Scientist: The target is an ATPase from Actinomycetes, possibly just one domain of it. What is the site like?

Colleague: It is a mostly helical surface, with aromatic and aliphatic side chains among polar ones, bordered by loops.

Scientist: The target sequence is MPLDIAKFNSAYSDARGRVRREGSEVEEEQTRLRDLVPEDASAEHLEWANALIASLAEPAAPPREYSELYHEAAQIQAAAYAIDGTVEEQVEALSTARRRIWEIADRAAPEEAPDIRAMTRSMEHVESGLRDPLWPAEGQSGQDS

Our starting design, a 73-residue minibinder, is SKEKYKEILKSLVENFKQQVEAGADLEYLKGMLKVIKKYMKKIKELGLEDFVYKILFELAKYEDVFKEIEKEE

The two are predicted to dock like this:
């Protein structure tokens, strides 16, 4: 029987919240989550579920502090992904955003600039995917009627 | 090829994580999630469901963000 991934992920999120915000005991939460995993779950599902269950014991990473330039670049990237429209409009939005992010990186501290430039990698991949002839057959360039 | 779409989805998910950590507004996160869902659907249609399951487990840590986006519909 396959694991109900949506149910498991929701329960995991709730358990993680109780451990981090309310001080629930990790082993008790791990036991509750294990009860959601079918005994006959596939090896792959067991591996993924067990990794998430184990992660409850990991301490919360401290919040990273990011510069205002990093936040500006991140917001530009997010806005570009939100653009609806034709393939050409989406590609132009992504291409323009990538140039703006690189200009921000040129002004950033040397230790942060590579992280800012790295934001553009997925944007380049999405642009390549939008230009793929197979993609437009089901693409956003069509308008809902 | 099929591998191209998996690489795109991986990049989108990593960027979504970065945006959550950077404190991007929910409206921008909603837009990113729409694109992520579109690629997951495409990859599932291509018969690569195991990869989609892996992505869903990676996104489990952000389920509270997904719930917040749904409330803002």
């Amino acid at each position: 029987m396959p694991l109900d991934i949506a149910k498991f992920n929701s329960a995991y999120s709730d358990a993680r919240g109780r451990v981090r915000r309310e001080g629930s005991e990790v082993e008790e939460e791990q036991t509750r989550l294990r009860d959601l995993v079918p005994e006959d779950a596939s090896a792959e599902h067991l591996e993924w579920a067990n990794a998430l269950i184990a992660s409850l014991a990991e301490p919360a990473a401290p919040p990273r502090e990011y510069s205002e330039l990093y936040h500006e670049a991140a917001q530009i990237q997010a806005a570009a992904y939100a653009i609806d429209g034709t393939v050409e409009e989406q590609v132009e939005a992504l291409s323009t955003a990538r140039r703006r992010i690189w200009e921000i990186a040129d002004r950033a501290a040397p230790e942060e600039a590579p992280d800012i430039r790295a934001m553009t990698r997925s944007m380049e991949h999405v642009e390549s995917g939008l230009r793929d002839p197979l993609w437009p057959a089901e693409g956003q360039s069509g308008q809902d009627s | 090829s099929k591998e191209k779409y998996k690489e795109i989805l991986k990049s989108l998910v990593e960027n979504f994580k970065q945006q959550v950590e950077a404190g991007a507004d929910l409206e921008y996160l909603k837009g990113m999630l729409k694109v992520i869902k579109k690629y997951m659907k495409k990859i599932k249609e291509l018969g690569l469901e195991d990869f989609v399951y892996k992505i869903l487990f990676e996104l489990a840590k952000y389920e509270d963000v997904f719930k917040e986006i749904e409330k803002e519909e």

How should I read the outcomes?

Colleague: Structures and outcomes alike are computed predictions, with no laboratory measurement behind them. Each candidate changes the binder and is compared with the working design, the best so far.

Scientist: What do E7V and Q19L do in the first helix?

Colleague: Predicted binding is improved, and this becomes the working design. Binder Gln19 hydrogen-bonds to the target's Gln77 and Ala74 backbone, while leucine instead rests against target Tyr70 and Met119. Position 7 only grazes target His125 either way. The new hydrophobic contact may explain the gain, though the changes are not separated.

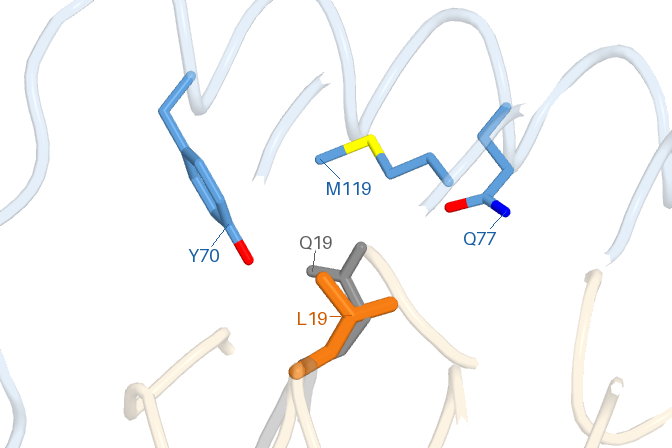
Q19L near target Tyr70, Gln77 and Met119, with the old binder overlaid on the new pose, the old side chain gray, the new one orange and target residues blue. Each close-up shows one of several predicted models, with close polar atoms joined by dashes; the text follows the consensus of the predictions, so the two can differ.

Scientist: And K61L, in the loop after the third helix?

Colleague: It is predicted to be damaging, so lysine stays. Binder Lys61 touches target Leu52, and its backbone hydrogen-bonds to target Arg16. Leucine lies against target Tyr12 and Arg16 without that bond, and distant binder Lys4 loses its hold on target Ser128. Leucine may seat the binder differently.

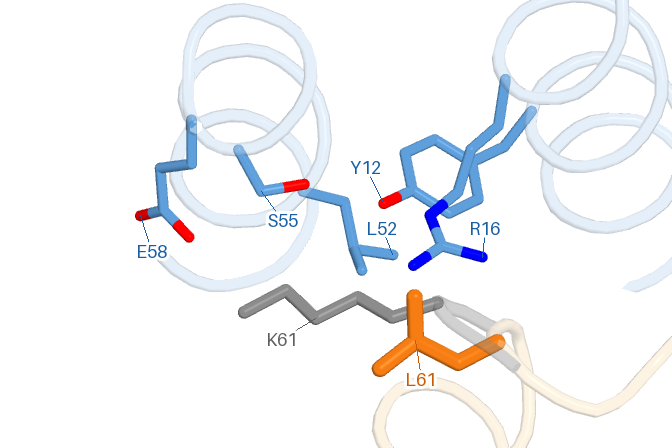
K61L with target Tyr12, Arg16 and Leu52.

Scientist: What about K54V, within the third helix?

Colleague: The calculation disfavors it, and it is dropped. Both side chains touch target Trp48, so the contacts don't explain the loss. Valine's weaker preference for helices could contribute.

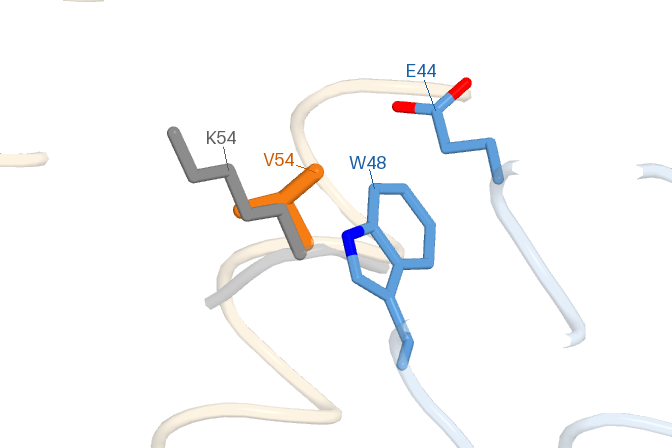
K54V beside target Glu44 and Trp48.

Scientist: How does Q18D fare in the first helix?

Colleague: It comes out ahead in the prediction and is carried forward. Binder Gln18 brushes target Ala118, and aspartate merely brushes target Tyr70. Elsewhere, binder Val7, Ser11 and Tyr28 gain packing against target His125, Ser122 and Ala78 respectively, although some salt bridges disappear. The benefit seems indirect.

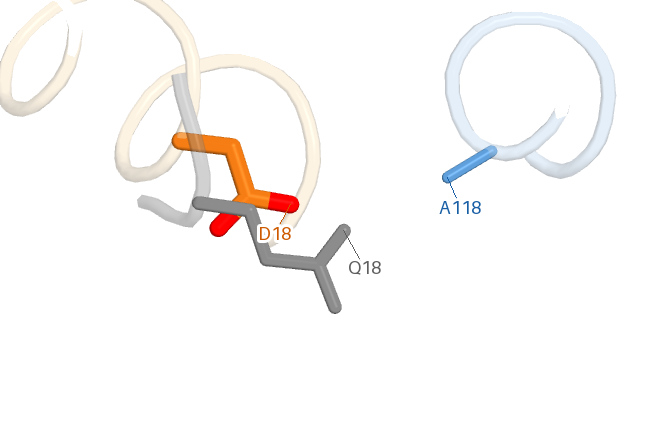
Q18D near target Ala118.

Scientist: Suppose we combine L19F, G31P and Y53D, across three helices?

Colleague: The combination is predicted to be advantageous and becomes the working design. Binder Leu19 now touches only target Tyr70, whereas phenylalanine's broad ring also reaches Ala74, Gln77 and Met119. Binder Gly31 hardly meets target Tyr81, but proline fits against Ala78, Tyr81 and Ala82. Binder Asp53 retains tyrosine's contacts with target Ile5 and His45 and adds a hydrogen bond to the histidine. Any of these could contribute.

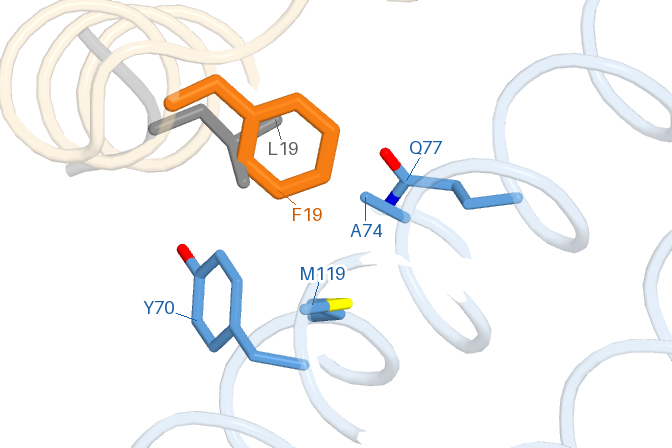
L19F among target Tyr70, Ala74, Gln77 and Met119.

Scientist: What happens with S11D, D18Q and D53Y?

Colleague: Predicted binding is greatly reduced, so none is kept. Binder Asp11 hydrogen-bonds to target His125, where serine packs, and binder Gln18 bonds to target Tyr70. But binder Tyr53 lacks aspartate's bond to target His45, and the first helix loses packing around target Ser122 and His125. Reversing Q18D, helpful on its own, may be part of the cost.

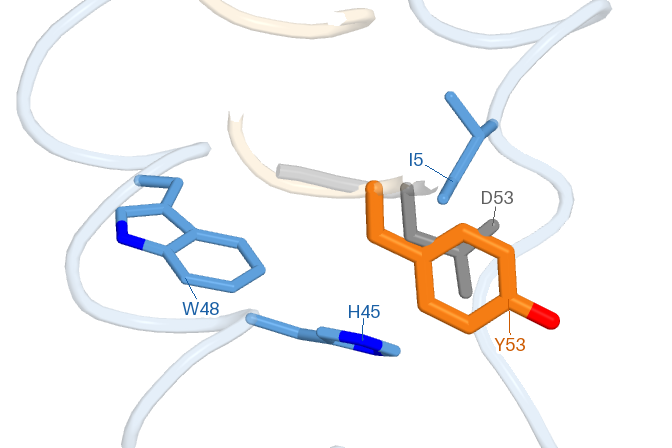
D53Y with target Ile5, His45 and Trp48.

Scientist: And S11H with A60M, in the first and third helices?

Colleague: That pair falls behind in the prediction and is set aside. Binder His11 adds a hydrogen bond to target His125, while binder Met60 meets the same target residues as alanine: Asn9, Tyr12 and Leu52. However, binder Asp53 loses its bond to target His45, and binder Leu56 leaves target Ile5. The extra bulk may displace neighboring contacts.

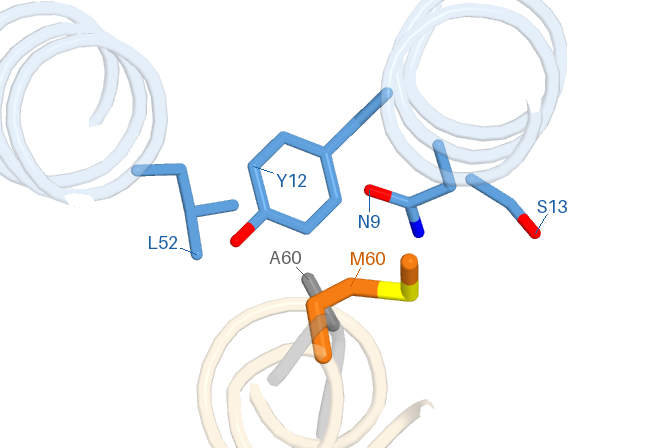
A60M among target Asn9, Tyr12, Ser13 and Leu52.

Scientist: What about K4L and V7F, near the binder's amino terminus?

Colleague: They are disfavored by the calculation, leaving the working design as it is. Binder Lys4 forms a salt bridge with target Asp132. Leucine touches Asp132 and Ser128 but cannot pair with the charge. Binder Phe7 simply meets target His125, as valine does. The lost bridge is a plausible cause, though not an isolated one.

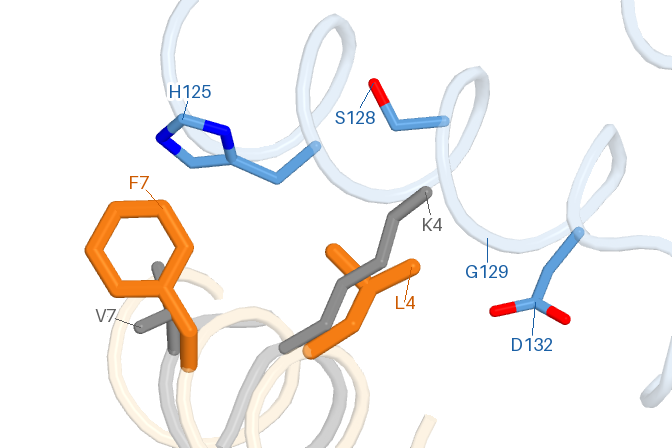
K4L and V7F near target His125, Ser128 and Asp132.

Scientist: Does E63V matter, in the fourth helix?

Colleague: Predicted binding is essentially unchanged, and glutamate stays. Valine preserves the contact with target Ser13 and adds target Asn9, so this position appears not to need its charge.

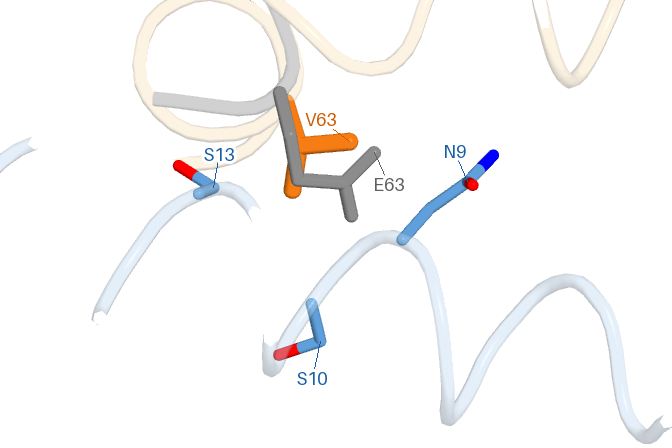
E63V beside target Asn9, Ser10 and Ser13.

Scientist: How about K34E and K42R in the second helix, with D50S in the third?

Colleague: They are predicted to be tolerated, without an advantage, and are not adopted. Binder position 34 has no persistent target contact either way. Binder Arg42 keeps lysine's contact with target Trp135 and bonds to the target's Leu134 backbone. Binder Ser50 bonds to target Glu44, whereas aspartate skims Trp48. Exposed hydrogen bonds may add little because water competes for them.

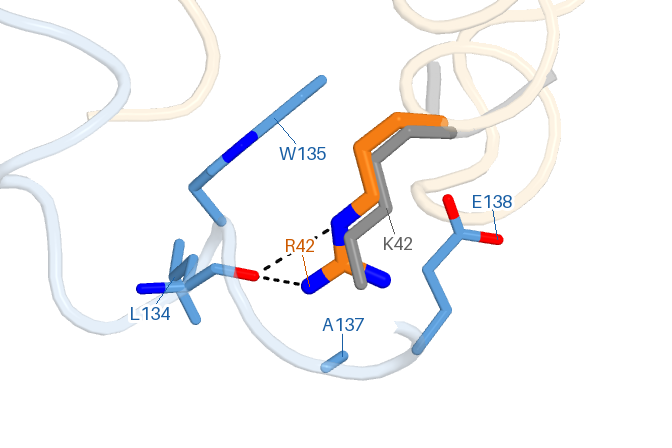
K42R near target Leu134, Trp135 and Glu138.

Scientist: What do A22W, F57H and A60Y do together?

Colleague: Predicted binding is reduced, and they are discarded. Binder Phe57 nestles among target Leu3, Ile5, Phe8, His45, Trp48, Ala49 and Leu52, but the smaller, more polar histidine retains only Trp48. Binder Tyr60 keeps target Asn9 while losing alanine's contacts with Tyr12 and Leu52. Binder Trp22 extends from target Tyr66 and Tyr70 to His71 and Ala74, yet binder Phe19 loses some packing. Emptying the hydrophobic pocket probably matters, although the changes come together.

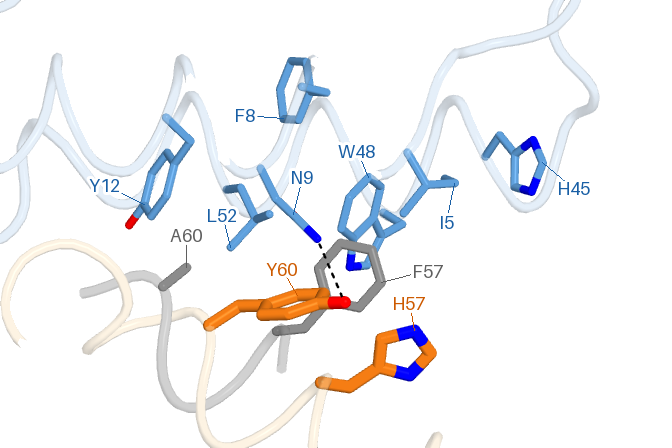
F57H and A60Y with target Ile5, Phe8, Asn9, Tyr12, Trp48 and Leu52.

Scientist: And F19H with K38R, in the first and second helices?

Colleague: The prediction comes out about level, so the working design stands. Binder His19 still packs against target Tyr70, Ala74 and Met119, and hydrogen-bonds to Tyr70 and Gln77. Those bonds may offset its greater polarity. Binder position 38 remains marginal, going from grazing target Trp135 to grazing Asp84 and Gln90.

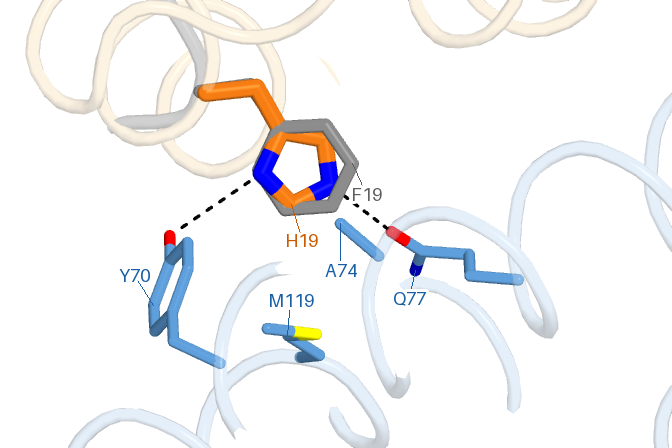
F19H among target Tyr70, Ala74, Gln77 and Met119.

Scientist: What about F19W alone?

Colleague: It is predicted to be damaging, and phenylalanine stays. Tryptophan bonds to target Gln77 and reaches Ala78, but gives up Tyr70 and Met119. Binder Pro31 also loses target Ala78. The double ring seems too large to sit where phenylalanine and histidine do.

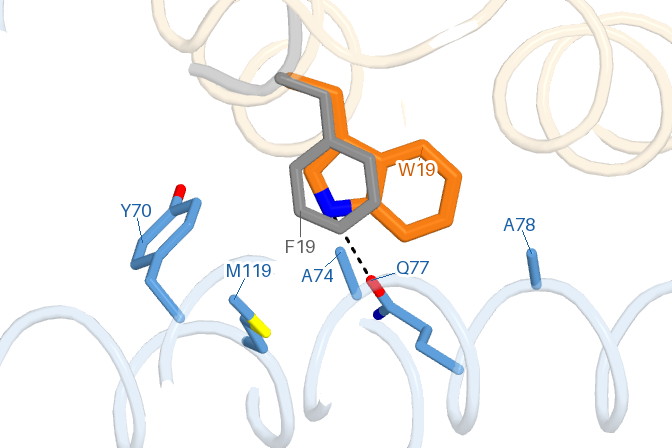
F19W with target Tyr70, Ala74, Gln77, Ala78 and Met119.

Scientist: How do K4I and A22L fare, at opposite ends of the first helix?

Colleague: They come out behind in the prediction and are not kept. Binder Ile4 only skims target Ser128 and Asp132, forfeiting lysine's salt bridge. Binder Leu22 adds target Arg64 to alanine's contacts with Tyr66 and Tyr70. As with K4L, the missing charge pair is suspect, but the larger residue at 22 could also cost something.

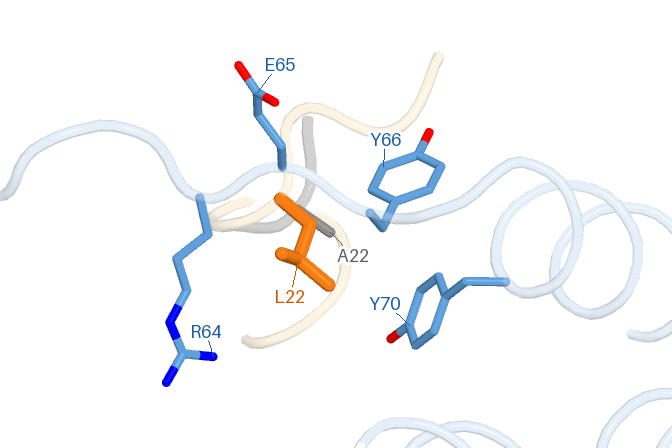
A22L near target Arg64, Tyr66 and Tyr70.

Scientist: And I8L with E45V, in the first and second helices?

Colleague: The pair is predicted to be tolerated but no better, so it is left out. Binder Leu8 keeps isoleucine's contacts with target His125 and Val126 and reaches Trp135. Binder Val45 touches target Pro136, where glutamate has no stable partner. Extra packing at this edge apparently adds little.

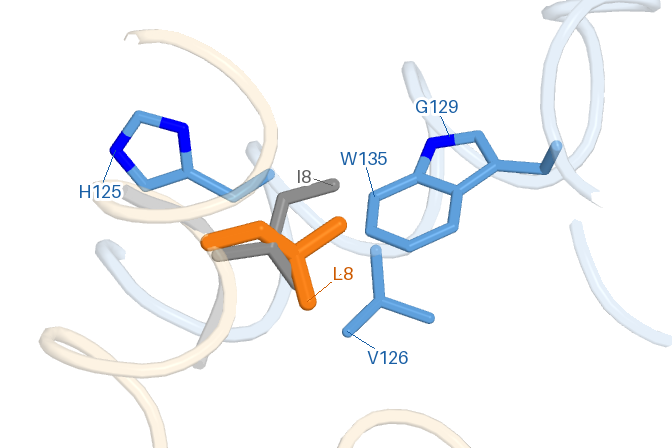
I8L with target His125, Val126 and Trp135.

Scientist: What about A24V, in the loop after the first helix, with M32P in the second?

Colleague: The calculation favors them, and both join the working design. Binder Val24 reaches target Ala74, while alanine has no lasting contact. Binder Met32 only brushes target Gln77 and Tyr81, whereas proline sits against Ala78 and Tyr81. Binder Ser11 also gains a bond to the target's Ser122 backbone. Compact nonpolar side chains may suit this alanine-rich surface, though neither change is isolated and proline often bends helices.

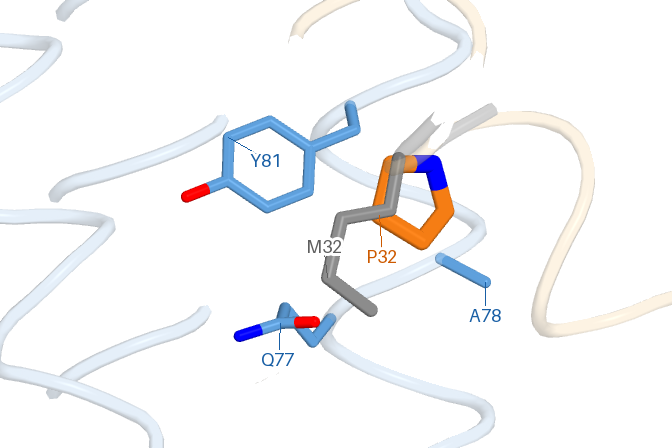
M32P beside target Gln77, Ala78 and Tyr81.

Scientist: Which design is best overall?

Colleague: That last candidate, whose predicted binding is greatly improved over the start, with a confidently modelled interface. It carries E7V, Q18D, Q19F, A24V, G31P, M32P and Y53D.

Its sequence is SKEKYKVILKSLVENFKDFVEAGVDLEYLKPPLKVIKKYMKKIKELGLEDFVDKILFELAKYEDVFKEIEKEE

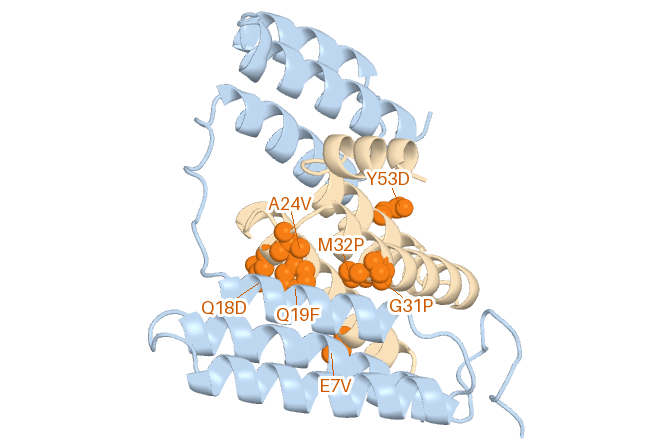
The final complex, with the target pale blue, the binder pale orange and side chains that differ from the start as orange spheres.

Scientist: So what does this target want from a binder?

Colleague: The predictions favor well-fitted nonpolar packing. Binder Phe57 fills the pocket around target Phe8, Trp48 and Leu52, with little Ala60 alongside. Binder position 19 suits a single ring, phenylalanine or histidine, against target Tyr70 and Met119. Compact binder Val24, Pro31 and Pro32 cover target Ala74, Ala78 and Tyr81, while binder Ile8 and Leu12 meet target Val126. Among polar residues, they favor binder Lys4 opposite target Asp132, Asp53 by target His45, a small Ser11, Asp18, and lysines at 54 and 61.

They disfavor tryptophan at binder position 19, valine at 54 and leucine at 61. Less certainly, since those changes come in groups, they argue against removing the charge at 4, putting histidine at 57, or enlarging 11, 22 and 60. Added contacts alone are a poor guide, especially when they displace existing packing.